# Tuning a nanobody against an archaeal UPF0201 protein

The starting design is a 114-residue nanobody that sits across helices and loops of its target, the archaeal UPF0201 protein C4K48_12095. Every effect described here is computed from a predicted interface, so neither structures nor outcomes are measured.

Target sequence: MEITIRCPVHPTEDTERVKKAVETHLGDIPLGIVKHDQILEMTSTDTDRDRLSLVKQAIHEKRILAAVRTRLLKNFNDLEYTTSIHLDKQAAFVGKFRLIDNDDENPPLGSIEIHLLFTSVPLFREFLDWFCPRTKDGKVIS

Starting nanobody: QVQLVESGGGLVQAEGSLRLSCLVSGDDFDILLIGWYRQAPGKQREFVARISEYGDLDYADSVRGRFTISKDNSKKTLYLQMGSLQPEDTAVYYCRLLDEGDYWGQGTQVTVSS

Folding the sequences together gives this model.
């Protein structure tokens, strides 16, 4: 699998503060900066799912496994084997974990984007069962 | 082993309606995603509609409001109710099940005449 972290840095934002917001949820990861049409973007690519261990811990602690699993399934492009989830960047500035789970929500300063690419559906299912296992009545059942 | 068999395709006039069925047979399968895809002549296969394991529905923008996906677990059958059909809906329609494997049906032809 391939994991791509993306977070825009708006011209009015401090790059170091945006980096700290990303690190709040993803830890000390290698973040590069690229420029697209006058917008800076922090990015990191990895093939090791353990890069998401802090996010996994946060979604388990907040008991939002079903919401995250549903969002990953809804965003899954089952012809290209890609999916994504978005974390609230403003919440991350204050140390809070918030999943952006509304299709109409489009934060003006962007979000912390976690993009996933799989080579097969079995690998996607294996990731789901590790990252956000199935639940019934708030309890893990898989 | 899982098998998918589509039925219900045919020739229909524009603005008409058609209901597709997909019978799922096999032993001990879970449903991660189950849905409908289509391929028009000379085009790539595209997503139409699907149901997640939690029952959440998702539709392609081109069919939203016109098509309704549903399933009957007791009959192991997936349905696609197609309304307000247009010539651009002409395609082979495929049923697909994603569980531990990735299974496709043989397809059923839908032809919408103007």
């Amino acid at each position: 699998m391939e994991i791509t972290i993306r977070c825009p840095v708006h011209p009015t934002e401090d790059t170091e503060r945006v980096k700290k917001a990303v690190e709040t949820h993803l830890g000390d990861i290698p973040l590069g900066i690229v420029k697209h049409d006058q917008i800076l973007e922090m990015t990191s690519t990895d093939t090791d799912r353990d890069r998401l261990s802090l996010v996994k811990q946060a979604i388990h602690e907040k008991r939002i496994l079903a919401a995250v699993r549903t969002r990953l399934l809804k965003n899954f492009n089952d012809l290209e084997y890609t999916t994504s989830i978005h974390l609230d960047k403003q919440a991350a500035f204050v140390g809070k974990f918030r999943l952006i789970d509304n299709d109409d929500e489009n934060p003006p300063l962007g979000s912390i984007e976690i993009h996933l690419l799989f080579t097969s559906v079995p690998l996607f299912r294996e990731f789901l069962d590790w990252f956000c296992p199935r639940t019934k009545d708030g309890k893990v059942i898989s | 082993q899982v098998q998918l068999v589509e039925s219900g395709g045919g020739l229909v006039q524009a603005e008409g309606s058609l209901r597709l069925s997909c019978l799922v047979s096999g032993d001990d399968f879970d449903i991660l995603l189950i849905g409908w895809y289509r391929q028009a002549p000379g085009k790539q296969r595209e997503f139409v509609a699907r149901i997640s394991e939690y029952g959440d529905l998702d539709y392609a923008d081109s069919v939203r409001g016109r098509f309704t996906i549903s399933k009957d677990n007791s009959k192991k059958t997936l349905y696609l109710q197609m309304g307000s059909l247009q010539p651009e809906d002409t395609a082979v329609y495929y049923c697909r099940l994603l569980d531990e494997g990735d299974y496709w049906g043989q397809g059923t032809q839908v032809t919408v005449s103007s």

Numbering runs sequentially along each chain, with no antibody scheme. In the binder's CDR1 loop, D30 pairs with target R125 and R134, while L32 and L33 rest on hydrophobic side chains. In CDR2, E53 and Y54 lie against target R69. Target D78 meets binder Y37, R50, R96 and L98, and the framework's W104 leans on target L79.

Each variant is compared with the parent sequence, meaning the best design up to that point.

## 1. R50H/D99W

Q: Does R50H/D99W weaken the interaction with the target?

A: Yes, the predicted interaction is much weaker. Binder R50 forms a salt bridge with target D78 and hydrogen bonds to the backbone of target L73, K74 and F76, whereas binder D99 only grazes target V121 and R125. The variant cannot be placed reliably. Histidine may be too short to replace arginine, though the bulky tryptophan could also contribute.

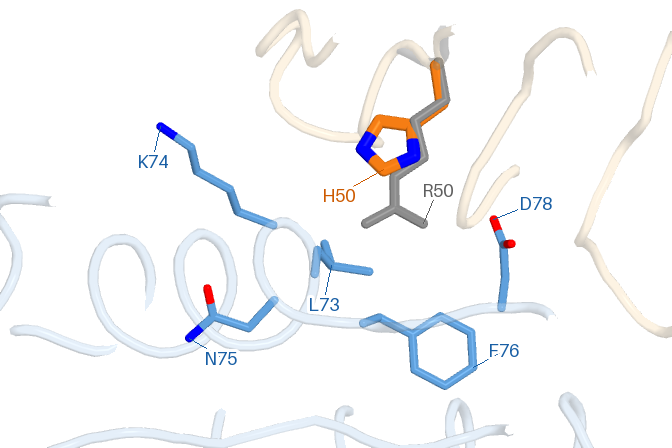
R50H overlaid on the parent's pose, with the old side chain gray, the new one orange, and target L73, K74, F76 and D78 blue. Each close-up shows one of several predicted models, with close polar atoms joined by dashes; only those that persist from model to model count as bonds in the text.

## 2. D30S/R50K

Q: What verdict would you give D30S/R50K?

A: Unfavourable; predicted binding falls sharply, and no dependable pose emerges. Serine removes the charge that pairs binder D30 with target R125 and R134. Lysine keeps the charge at binder position 50 but lacks arginine's broad array of hydrogen bond donors. Either loss could be responsible.

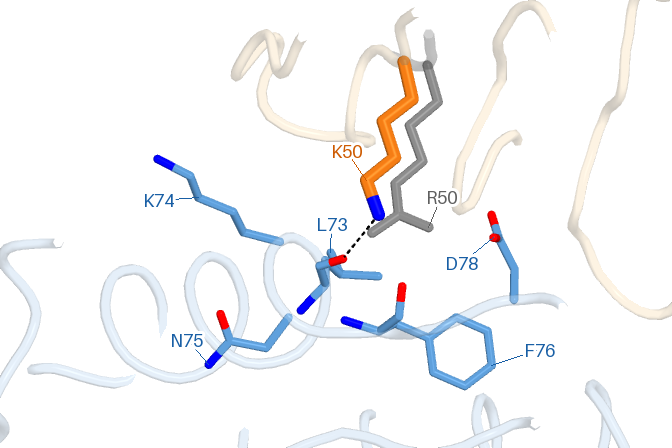
R50K beside target L73, K74, F76 and D78.

## 3. R50N/D99N

Q: Can you tell me whether R50N/D99N affects binding?

A: It seems to: modelled binding weakens greatly, leaving the binder's position uncertain. A short, neutral asparagine at position 50 cannot form the salt bridge to target D78. That is a plausible cause, although D99N is not tested separately.

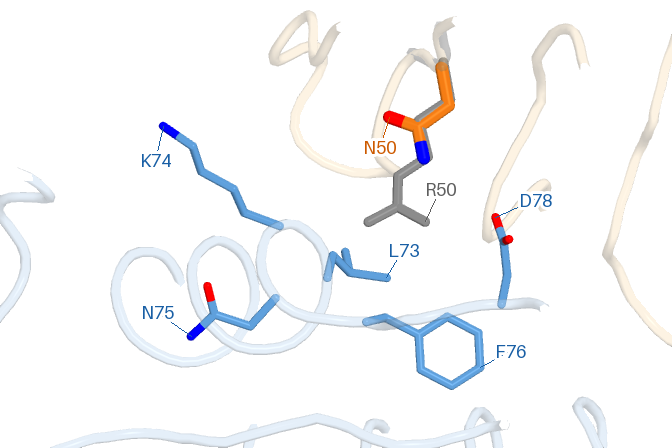
R50N overlaid on the parent's pose, near target L73, K74, F76 and D78.

## 4. L32E

Q: Were the binder to carry L32E, how would it fare?

A: Likely far worse than the parent sequence, as the prediction finds no convincing fit. Binder L32 nestles against target L73, F124 and L128. Glutamate brings a charge to this oily patch, where it would probably have to shed water with little in return.

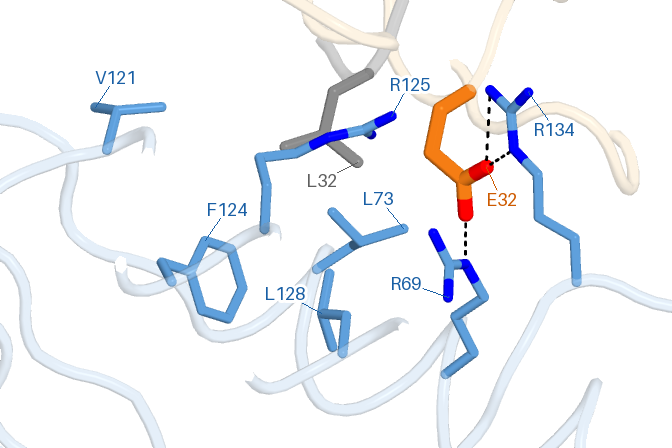
L32E among target residues including L73, F124 and L128.

## 5. L32F

Q: Would you keep the L32F variant or drop it?

A: Keep it; predicted binding improves, and L32F enters the parent sequence. Phenylalanine retains the contacts with target L73, F124 and L128 and extends to V121 and R125. The larger hydrophobic side chain appears to fill the patch more completely.

Elsewhere, binder Y37 gains packing against target L79, and the backbone of binder D99 gains a hydrogen bond to target R125. In exchange, binder L33 leaves target L73, binder R50 loses its bond to the target K74 backbone, and binder E53 stops packing against target R69 while keeping their salt bridge.

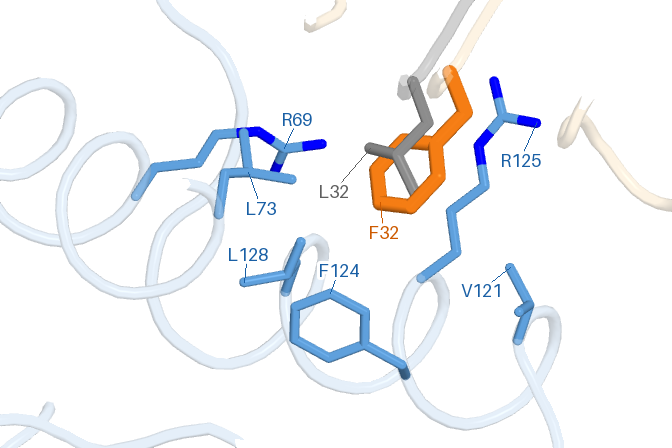
L32F with target L73, V121, F124, R125 and L128.

## 6. R96I

Q: Would swapping the parent sequence for the R96I variant improve our design?

A: No, it is a major predicted setback, with no trustworthy pose. Binder R96 holds target D78 through both a salt bridge and a hydrogen bond to its backbone. Isoleucine's side chain can supply neither, which probably explains the loss.

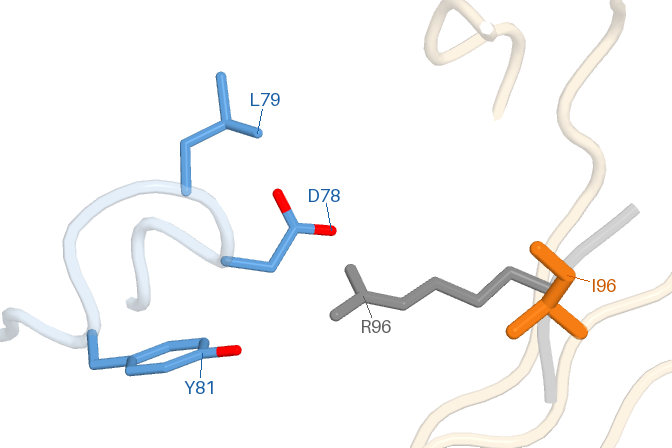
R96I near target D78, L79 and Y81.

## 7. D99S

Q: Does D99S weaken the interaction?

A: No, the modelled interaction tightens, so D99S joins L32F in the parent sequence. Binder position 99 makes the same hydrogen bond to target R125 before and after, using its own backbone. The contacts therefore leave this gain unexplained.

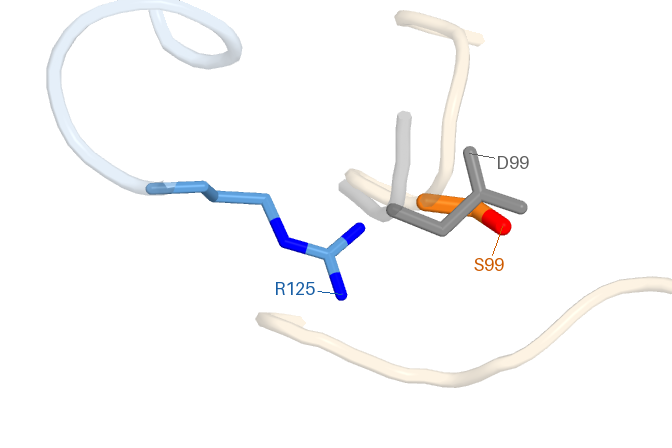
D99S next to target R125.

## 8. R96T/L98A

Q: What is your verdict on R96T/L98A?

A: Unfavourable; computed binding drops steeply. Binder T96 merely brushes target D78, without arginine's salt bridge or hydrogen bond. Binder A98 keeps leucine's contact with target V121 but also lets go of D78.

Binder L33 and D102 pick up target L73 and V121 respectively, while binder Y54 loses target L73. Given the R96I result, losing the arginine is the likelier cause.

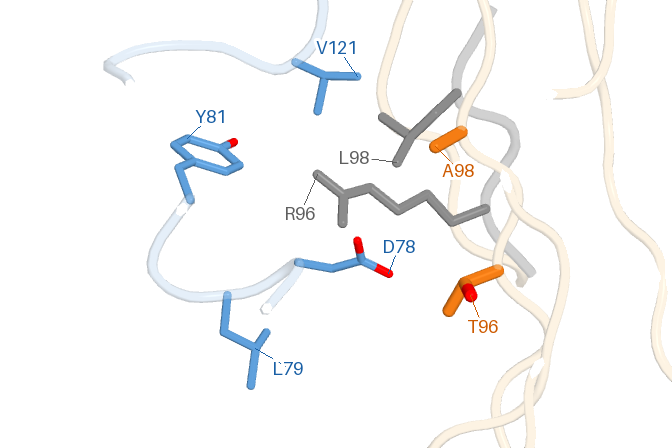
R96T/L98A with target D78, L79, Y81 and V121.

## 9. D56S

Q: Does D56S affect how the binder binds?

A: It seems to: predicted binding weakens. Binder D56 only skims target T70, and serine makes no consistent contact with the target. So faint a contact does not readily account for the decline.

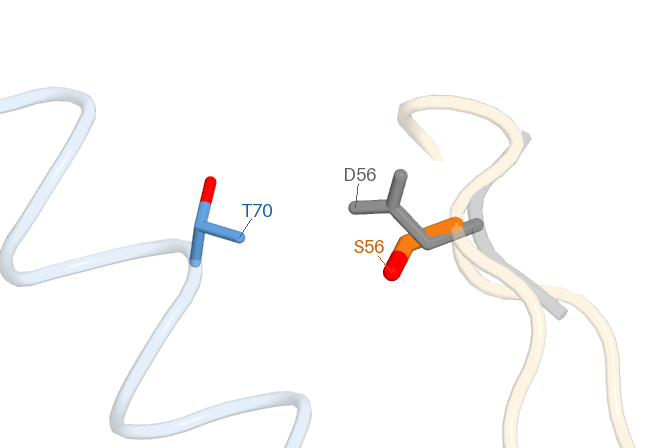
D56S near target T70.

## 10. D58Q

Q: With D58Q, how would the binder fare against the target?

A: It is expected to be on par with the parent sequence, which stays unchanged. Binder D58 hardly reaches target K74, whereas the longer glutamine rests against it. The added packing may be offset by the loss of a negative charge near the lysine.

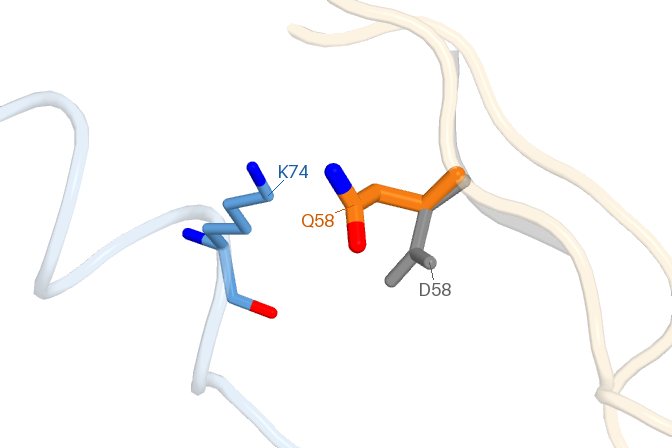
D58Q beside target K74.

## 11. E53W

Q: Would you keep E53W or drop it?

A: Drop it; predicted binding suffers badly, and the binder has no clear placement. Binder E53 forms a salt bridge with target R69 and lies against target L73. Tryptophan removes the charge and adds considerable bulk, either of which could hurt.

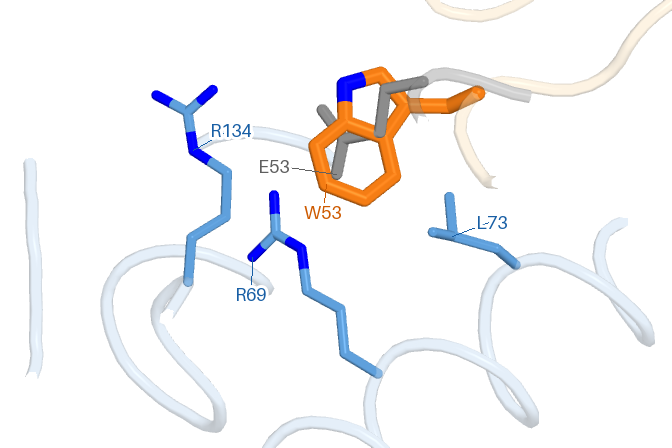
E53W with target R69, L73 and R134.

## 12. E53R

Q: Would switching to E53R improve our design?

A: No, the prediction is a large setback, again without a reliable pose. Arginine replaces the binder's acidic partner for target R69 with a like charge, also close to target R134. Together with E53W, this suggests that the site prefers a negative charge, although both replacements are also larger than glutamate.

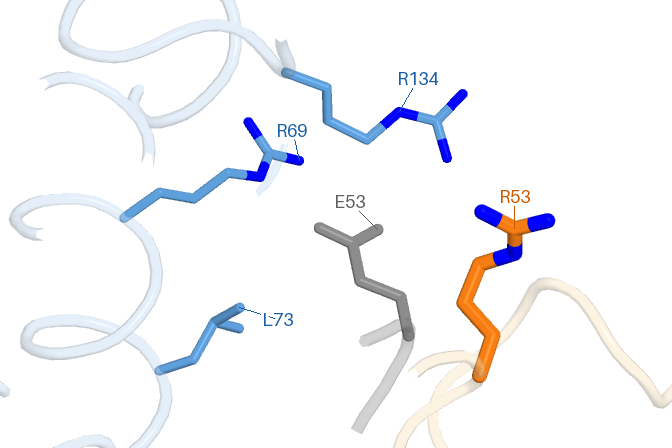
E53R overlaid on the parent's pose, near target R69, L73 and R134.

## 13. L33I

Q: Does L33I weaken the interaction?

A: No, the computed interaction is essentially unaffected, and the parent sequence retains leucine. Both isomers sit against target F76, though binder Y54 loses contact with target L73 in the variant. Their similar size and hydrophobicity probably make them interchangeable here.

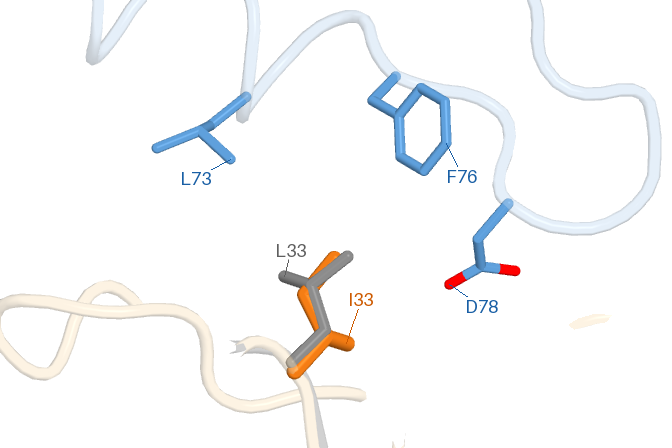
L33I beside target L73, F76 and D78.

## 14. R50L/S99D

Q: What verdict does R50L/S99D get?

A: Unfavourable; predicted binding goes down a long way, and the pose becomes uncertain. Leucine cannot reproduce binder R50's salt bridge to target D78 or its hydrogen bonds to the backbone of target L73 and F76. S99D also reverses an earlier gain beside target R125, so both mutations may contribute.

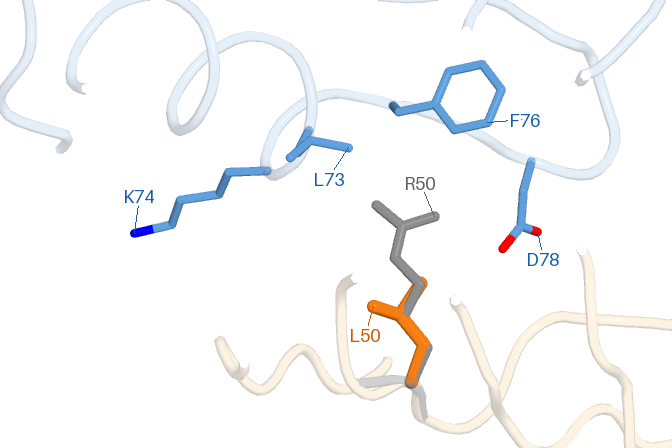
R50L overlaid on the parent's pose, near target L73, K74, F76 and D78.

## 15. L98A/E100Y

Q: Can you tell me whether L98A/E100Y affects binding?

A: It seems to: predicted binding improves, and both mutations enter the parent sequence. Binder A98 gives up target D78 but stays against target V121. Where binder E100 scarcely meets target R125, tyrosine packs against it, and binder D102 gains contact with target P122.

Aromatic rings often sit well against arginine, which could explain the gain, but neither mutation is tested alone. The result does show that the model can accommodate A98 with R96 present.

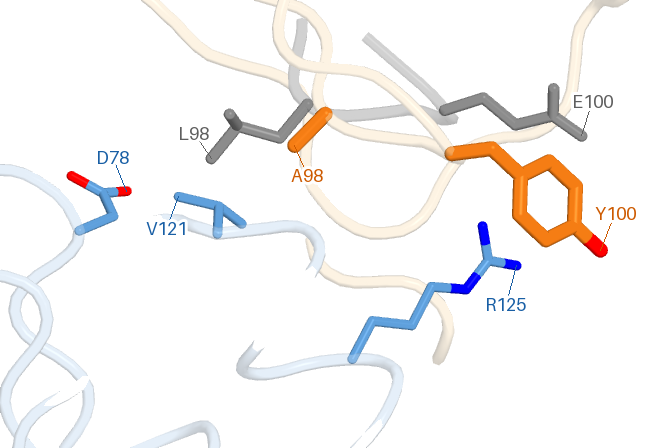
L98A/E100Y with target D78, V121 and R125.

## 16. S99H/G101S

Q: Were the binder to carry S99H/G101S, how would it fare?

A: Worse than the parent sequence, by prediction. The backbone hydrogen bond from binder position 99 to target R125 disappears, leaving histidine in glancing contact with target P122 and R125. Binder position 101 grazes target P122 either way. Adding histidine's bulk or removing glycine's flexibility might shift the CDR3 loop.

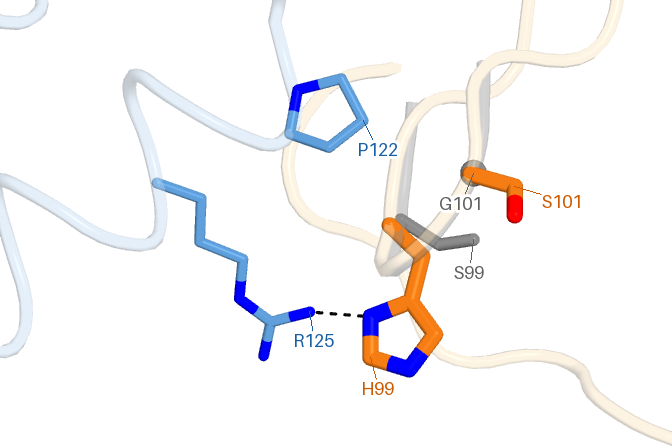
S99H/G101S near target P122 and R125.

## What this target wants from a binder

The best design carries L32F/D99S/L98A/E100Y. It has a confidently modelled interface and is predicted to bind far better than the starting nanobody.

Final sequence: QVQLVESGGGLVQAEGSLRLSCLVSGDDFDIFLIGWYRQAPGKQREFVARISEYGDLDYADSVRGRFTISKDNSKKTLYLQMGSLQPEDTAVYYCRLASYGDYWGQGTQVTVSS

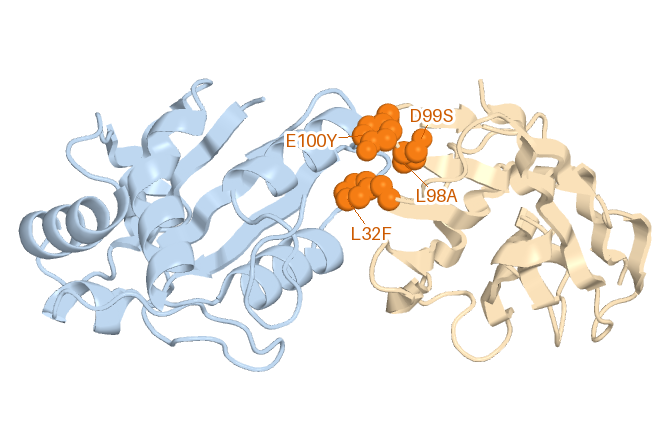
The final complex, with the target pale blue, the binder pale orange and the side chains changed from the start as orange spheres.

The predictions favour a large hydrophobic side chain at binder position 32, facing target L73, F124 and L128, with phenylalanine the best of those tried. At position 33, either leucine or isoleucine suits target F76.

Around this patch, they favour complementary charges: binder R50 and R96 at target D78, binder E53 at target R69, and binder D30 at target R125. The evidence is most direct for R96 and E53. Every variant lacking R50 fares far worse too, but R50 and D30 only ever change alongside another mutation.

In the binder's CDR3, the predictions prefer serine at 99 and the combination of alanine at 98 with tyrosine at 100, along the target helix bearing V121 and R125. They also favour retaining binder D56, for reasons the contacts do not reveal.

The binder changes they argue against are an acid at 32, a bulky neutral or positive residue at 53, the S99H/G101S pair, and the removal of either arginine that grips target D78.